# A nanobody against a PPOX class F420-dependent oxidoreductase

A phenylalanine on one of the target's helices is the landmark of this site, with side chains from two nanobody loops gathered around its ring. The target is a PPOX class F420-dependent oxidoreductase from Nitrososphaerota. All structures here are computed, and every effect on binding is a prediction drawn from them, not a measurement.

Target sequence: MNLNLFNKILDSKTINLTTYRKSGDAVHTPVWVVTDGTLGYVSTSKSAGKVKRIKNNHNAIIAPCTNSGKITGGKIEIKAEVMELSHTDYKIIDKKFKTKYNLLYIIMKFFRQTGSYGKSEIIMLKEK

Starting nanobody: QVQLQESGGGLVQAGGSLRLSCAASGRTSSLDIMGWFRQAPGKEREFVAAVRLSDGSTYYADSVKGRFTISRDNAKNTVFLQMNSLKPEDTAVYYCAGFTIRRGGDVLDLVTYWGKGTQVTVSS

Predicted complex (target, then binder):
């Protein structure tokens, strides 16, 4: 089975998620991502700038990258949406992050400081 | 570099308690998080508990919540794991871990330090 570029990128450890300011300026952010085989999901802080940018402009680009954000493979244009998810949906996505990143995900959640972190936002990534 | 040394392991009957200690030495000011992991024979190493050294906040694996308590000394060079109500399934080699976070946020880049481990055996 040939995976398309979208699915191949979602299998990467780290992807560069490019989002846009109202000015049109690109902002490149390294993120972790999980997939259900059809869609990508990114967990981030509710207050993250990428959340605001995506609410304003659903056009985005993804590519594989290093942890510092240096692109290492081909890019694809995608649509990104901030999701309103049920408690059950959050648990399913959280479990996928635990499976893919294991210890690193546990440490990342802990690092995000429980007092101000409150609740994650999920960004859904889909093919155009 | 950081070196970690565990102590306090041993044999205890089910229902009993043990207190593990982990002393950090070397460039300990670079540590952001210290914690405990364990590995039973034939199983993968699993997370037990962690403490953030900057503010003392803690996190526990579900399997140990309410029974285990992680704490630290005032100098933030030693962490402790108080293990109460021990069960045979808690039998494992317990490893101290230290983490230096070089990059945080939505992607984690860190340096990990491991101790040598200390055996905890809980008999029924």
């Amino acid at each position: 089975m040939n995976l398309n570029l979208f699915n191949k990128i979602l299998d990467s450890k780290t992807i560069n998620l490019t989002t846009y300011r109202k000015s049109g300026d690109a902002v490149h952010t390294p993120v972790w991502v999980v997939t259900d085989g059809t869609l990508g999901y990114v967990s981030t802080s509710k207050s993250a700038g990428k959340v605001k940018r995506i609410k304003n402009n659903h056009n985005a680009i993804i590519a594989p990258c290093t942890n510092s954000g240096k692109i290492t493979g081909g890019k694809i244009e995608i649509k990104a949406e901030v999701m309103e998810l049920s408690h059950t949906d959050y648990k399913i996505i959280d479990k996928k992050f635990k499976t893919k990143y294991n210890l690193l995900y546990i440490i990342m959640k802990f690092f995000r400081q429980t007092g101000s972190y409150g609740k994650s936002e999920i960004i859904m990534l889909k093919e155009k | 570099q950081v070196q970690l040394q565990e102590s306090g392991g041993g044999l205890v009957q089910a229902g009993g308690s043990l207190r593990l200690s982990c002393a950090a030495s070397g460039r300990t000011s670079s540590l952001d998080i210290m914690g405990w992991f364990r590995q039973a024979p034939g199983k993968e190493r699993e997370f037990v508990a962690a403490v953030r050294l900057s503010d003392g906040s803690t996190y526990y694996a579900d399997s140990v919540k309410g029974r285990f308590t992680i704490s630290r000394d005032n100098a933030k060079n030693t962490v402790f794991l108080q293990m109460n109500s021990l069960k045979p399934e808690d039998t494992a080699v317990y490893y101290c871990a230290g983490f230096t976070i070089r990059r945080g946020g939505d992607v984690l880049d860190l340096v990990t330090y491991w101790g040598k481990g200390t055996q905890v055996t809980v008999s029924s």

Residues are numbered sequentially along each chain, without an antibody numbering scheme. The phenylalanine is target F110, part of a hydrophobic helical face with L103, L104, I106, I107, M108 and F111. The binder's CDR3 loop also reaches a neighboring, more polar region containing target T44, K50, N67 and R112. Each trial mutates the parent sequence, meaning the best design so far.

## The helical face around target F110

Trial 1 changes A to M at position 50, in CDR2, where the alanine rests against target F110. Introducing this mutation increases the predicted affinity, and M50 enters the parent sequence. The methionine keeps the F110 contact and extends to target I106 and I107. Its flexible, nonpolar chain probably fills space that a methyl group leaves empty.

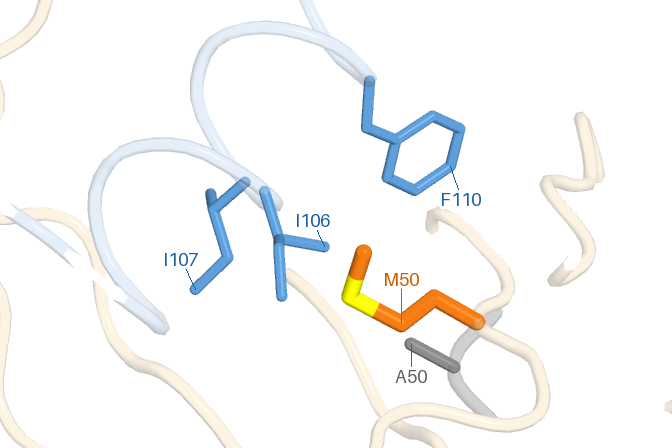
A to M at binder position 50, with the old side chain in gray, the new one in orange, and target I106, I107 and F110 in blue. The close-ups each come from a single predicted structure, whose polar contacts are dashed; only those that persist from model to model count as bonds in the text.

Trial 2 combines R to L at position 52 with D to E at position 109. The arginine lies against target F110 and F111, while the aspartate has no consistent partner. According to the prediction, this variant binds about as well as the parent, which is retained. The leucine touches both rings, and the glutamate hydrogen-bonds to target N67. Either each change matters little or their effects cancel.

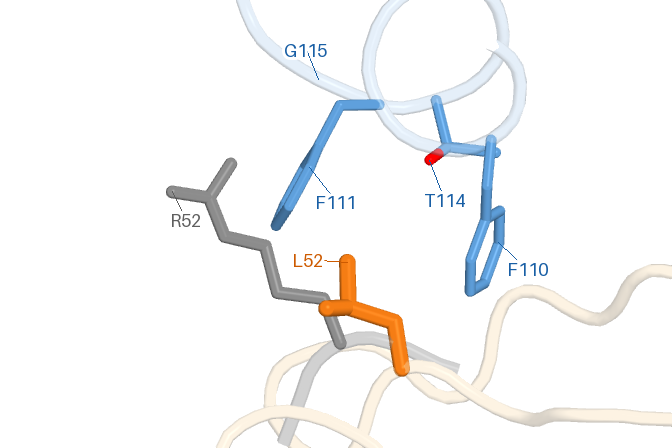
R to L at binder position 52, beside target F110 and F111.

Trial 3 changes S to T at position 57, a CDR2 residue that only grazes target F110. Modeled affinity holds roughly steady, and the serine stays. Threonine's extra methyl group makes fuller contact with F110, and binder L108 picks up target L104, but these additions apparently count for little.

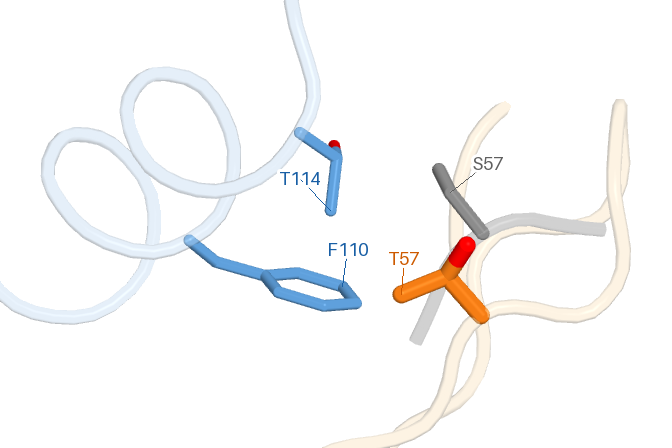
S to T at binder position 57, near target F110 and T114.

Trial 4 pairs I to V at position 33, in CDR1, with I to V at position 101, in CDR3. Both isoleucines touch target F111, and the first also meets F110. Introducing the pair raises the predicted affinity, so both valines are carried forward. They preserve those contacts, while binder L110 gains target L103 and binder M50 loses target I106. Shorter side chains may let the surfaces settle together more comfortably, although neither mutation can be credited separately.

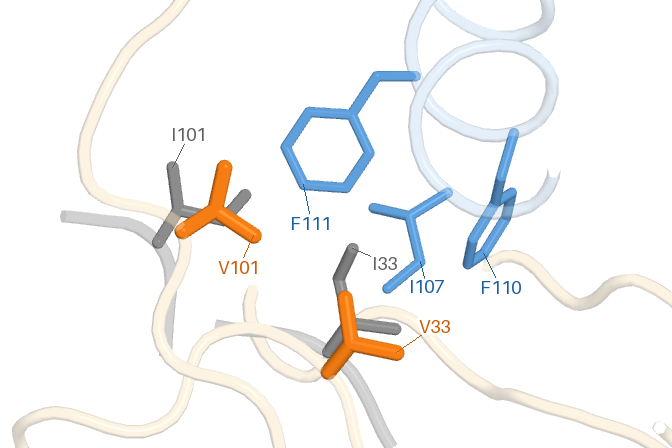
I to V at binder positions 33 and 101, with target I107, F110 and F111.

Trial 5 changes S to Y at position 57, where the serine still just brushes target F110. The variant is predicted to bind worse than the parent and is dropped. Tyrosine reaches target F110 and Y117. Elsewhere, contacts form with target I106, F111 and the F110 backbone, while binder L110 loses target L103. The contacts do not readily explain the decline, though a bulky ring could shift how the binder sits.

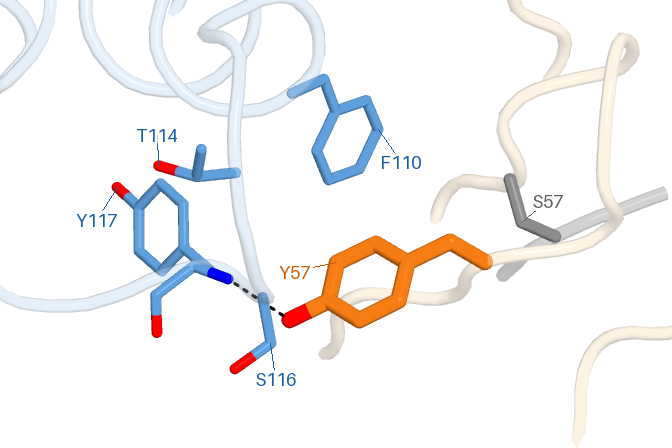
S to Y at binder position 57, with target F110, T114, S116 and Y117.

## The N67 loop and the neighboring helix

Trial 6 changes G to N at position 104, a CDR3 glycine with no lasting target contact. With this mutation, predicted affinity rises sharply, and N104 joins the parent sequence. The asparagine hydrogen-bonds to the backbone of target N67, and the backbone of binder L108 now bonds to N67 as well. Together these bonds plausibly fasten CDR3 to the target loop.

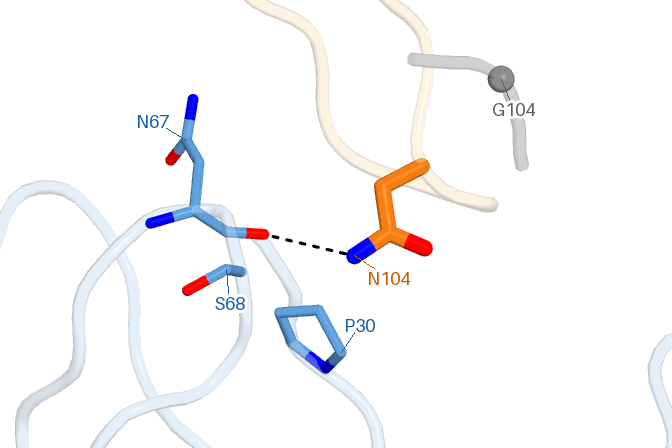
G to N at binder position 104, beside target P30, N67 and S68.

Trial 7 changes M to Y at position 50, where methionine now contacts target I107 and F110. Introducing tyrosine greatly decreases the predicted affinity, so methionine stays. The ring touches target L103, I106, I107 and F110, but binder F47 loses its contact with target I106. This space seems to accommodate something longer than alanine, yet not a broad, rigid ring.

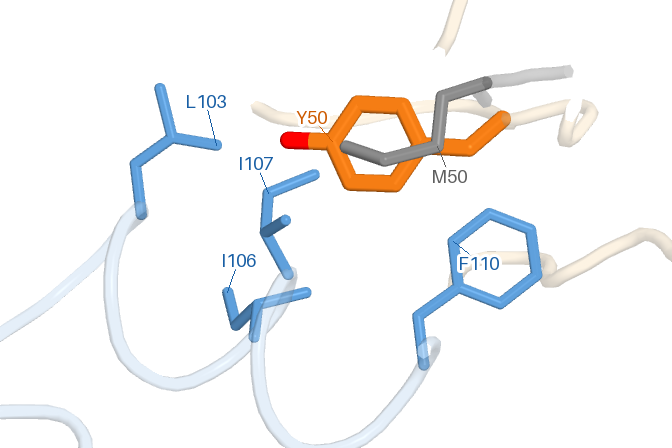
M to Y at binder position 50, among target L103, I106, I107 and F110.

Trial 8 changes N to D at position 104, replacing the residue bonded to the target N67 backbone. The model has this variant binding far worse than the parent, and it is discarded. Aspartate only skims target P30, N67 and S68, and the bond from binder L108 to N67 also disappears. The two side chains are nearly the same shape, but a carboxylate cannot donate a hydrogen bond as an amide can, which is the likely cause.

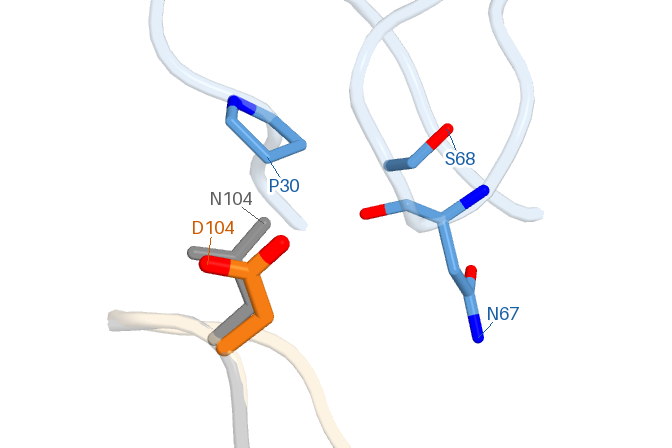
N to D at binder position 104, with target P30, N67 and S68.

Trial 9 combines S to T at position 57 with R to S at position 103. The serine lightly touches target F110, and the arginine lies along target M108 and F111, close to the like-charged target R112. Predicted affinity falls steeply, and neither mutation is kept. Threonine again meets F110, but the new serine finds no steady partner, and binder F47 loses target I106. Since the threonine alone was neutral in an earlier parent, losing arginine is the probable cause. Its long chain appears to be worth more than any repulsion costs.

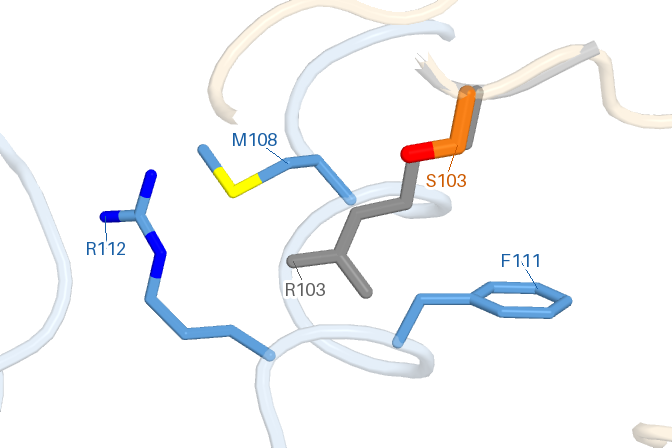
R to S at binder position 103, with target M108, F111 and R112.

Trial 10 changes V to E at position 33, where valine touches target F110 and F111. Introducing glutamate leaves the predicted affinity about the same, and valine is retained. The glutamate keeps only F110, while binder L108 gains target F111 and binder Y59 gains target K109. These adjustments may compensate, and the carboxylate may be able to point toward solvent.

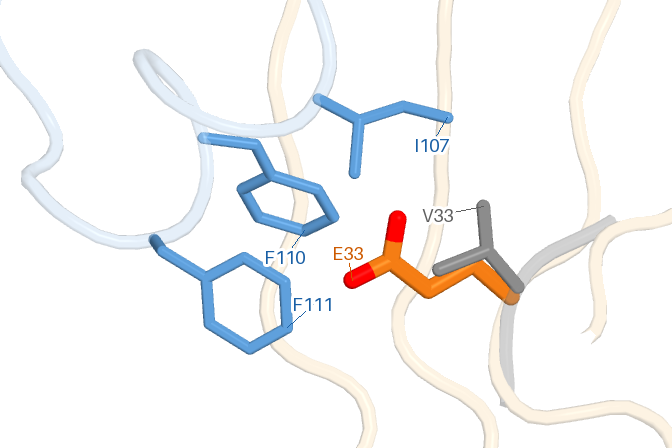
V to E at binder position 33, near target I107, F110 and F111.

## Target W32 and the polar region around T44

Trial 11 pairs V to E at position 51 with L to Y at position 108. The valine is marginally in contact with target F110. The leucine nestles among target W32, L104, I107 and M108, with its backbone bonded to target N67. This variant is expected to bind worse than the parent and is set aside. Glutamate remains peripheral, while tyrosine touches target W32, M108 and F111 but gives up L104, I107 and the N67 bond. A poorly fitting ring is plausible, but the new charge at position 51 could also contribute.

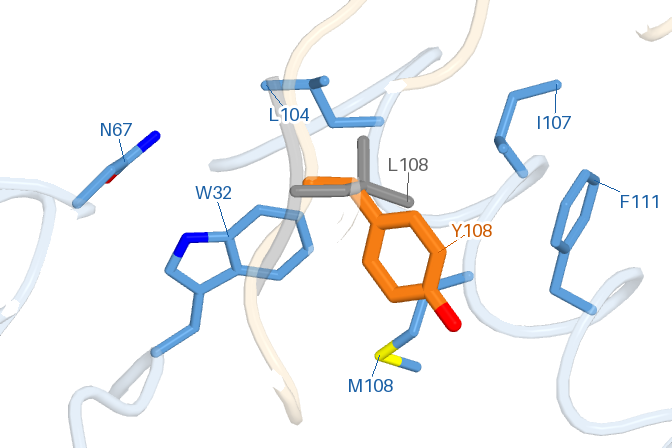
L to Y at binder position 108, with target W32, N67, L104, I107, M108 and F111.

Trial 12 changes D to G at position 106. This aspartate hydrogen-bonds to target T44 and forms salt bridges with target K50 and R112. With glycine in its place, computed affinity drops heavily, so aspartate stays. Glycine makes only a backbone hydrogen bond to target P30. Binder L108 also loses target N67 and L104, and binder F47 loses target I106. The carboxylate probably both complements the positive charges and holds the loop in position.

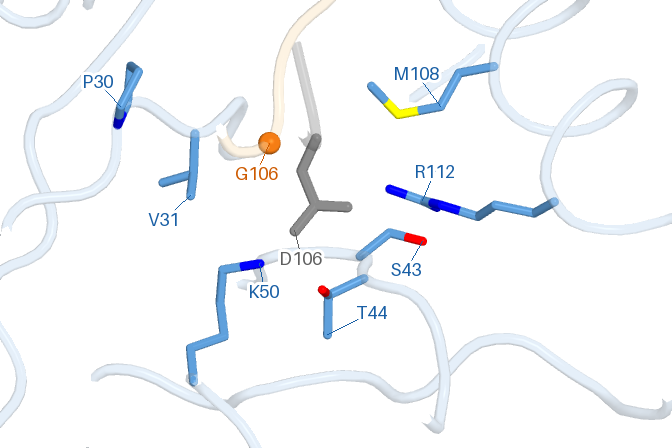
D to G at binder position 106, with target P30, T44, K50 and R112.

Trial 13 changes N to A at position 104, again replacing the partner of the target N67 backbone. Introducing alanine greatly lowers the predicted affinity, and asparagine is kept. Alanine scarcely reaches target P30 and N67, and binder L108 loses its N67 bond and its contact with target L104. Because an uncharged replacement also fares badly, charge alone is unlikely to explain the aspartate result. Glycine, aspartate and alanine all lack the amide.

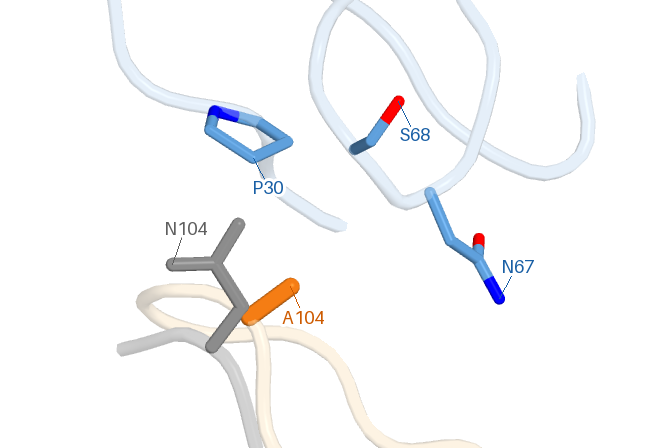
N to A at binder position 104, with target P30, N67 and S68.

Trial 14 combines D to E at position 106 with V to Y at position 107. The aspartate engages target T44, K50 and R112, and the valine sits against target P30, V31, W32 and N67. The prediction puts this variant far below the parent in affinity, and it is not adopted. Glutamate keeps T44 and K50 but loses R112. Tyrosine leaves P30 and V31, reaches target T14 and hydrogen-bonds to N67, while binder L108 loses target W32, N67 and L104. The added bulk seems to displace the loop, though the two effects cannot be separated.

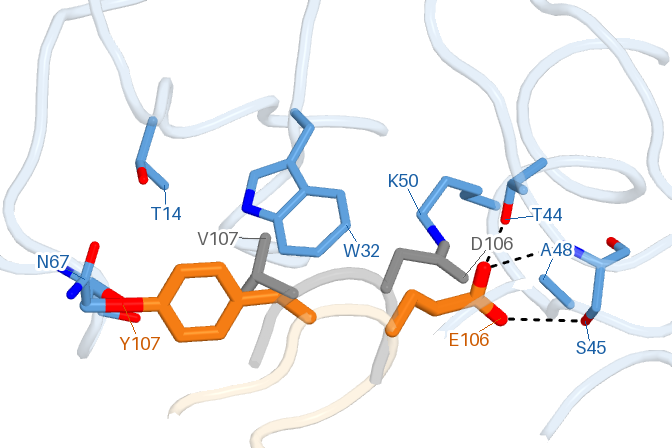
D to E at binder position 106 and V to Y at position 107, with target T14, W32, T44, K50 and N67.

## The CDR2 edge

Trial 15 changes S to Y at position 57, now in the parent containing N104, where serine still grazes target F110. Predicted affinity falls, and serine remains. Tyrosine lies against F110, but binder F47 loses target I106. In both parents tested, the ring costs a contact along the helix, suggesting that it disturbs the fit.

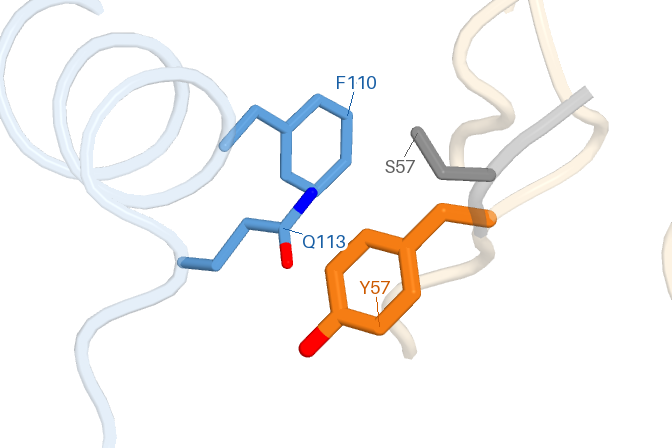
S to Y at binder position 57, near target F110 and Q113.

## What the target wants from a binder

The best design is the one from trial 6, carrying V33, M50, V101 and N104. Its interface is modeled with confidence, and it is predicted to bind far better than the starting nanobody.

Final sequence: QVQLQESGGGLVQAGGSLRLSCAASGRTSSLDVMGWFRQAPGKEREFVAMVRLSDGSTYYADSVKGRFTISRDNAKNTVFLQMNSLKPEDTAVYYCAGFTVRRNGDVLDLVTYWGKGTQVTVSS

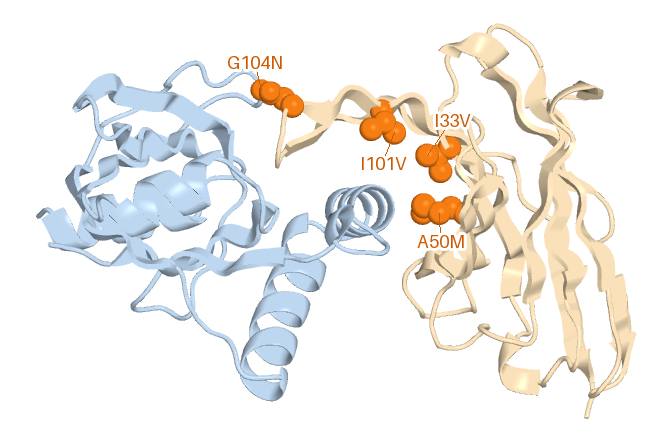
The whole final complex, with the target in pale blue, the binder in pale orange and the side chains that differ from the start as orange spheres.

Along the helix from target L103 to F111, the predictions favor nonpolar side chains of well-matched size: methionine at binder position 50 and, tested as a pair, valines at 33 and 101, although 33 also tolerates glutamate. Binder R103 appears to contribute by covering target M108 and F111. Binder F37, F47, Y59, F99 and L110 complete this surface but are not varied here.

In the polar region, the predictions favor an amide at binder position 104 for the target N67 backbone, and aspartate at 106 for target T44, K50 and R112. Binder V107 and L108 supply compact hydrophobic contacts around target W32.

The predictions argue against removing that amide or carboxylate, against shortening binder R103, and against tyrosine at binder positions 50 and 57. Tyrosine at 107 or 108 is also suspect, though each is tested only alongside another mutation. Overall, they favor added contacts that leave the helix packing and the CDR3 hydrogen bonds intact.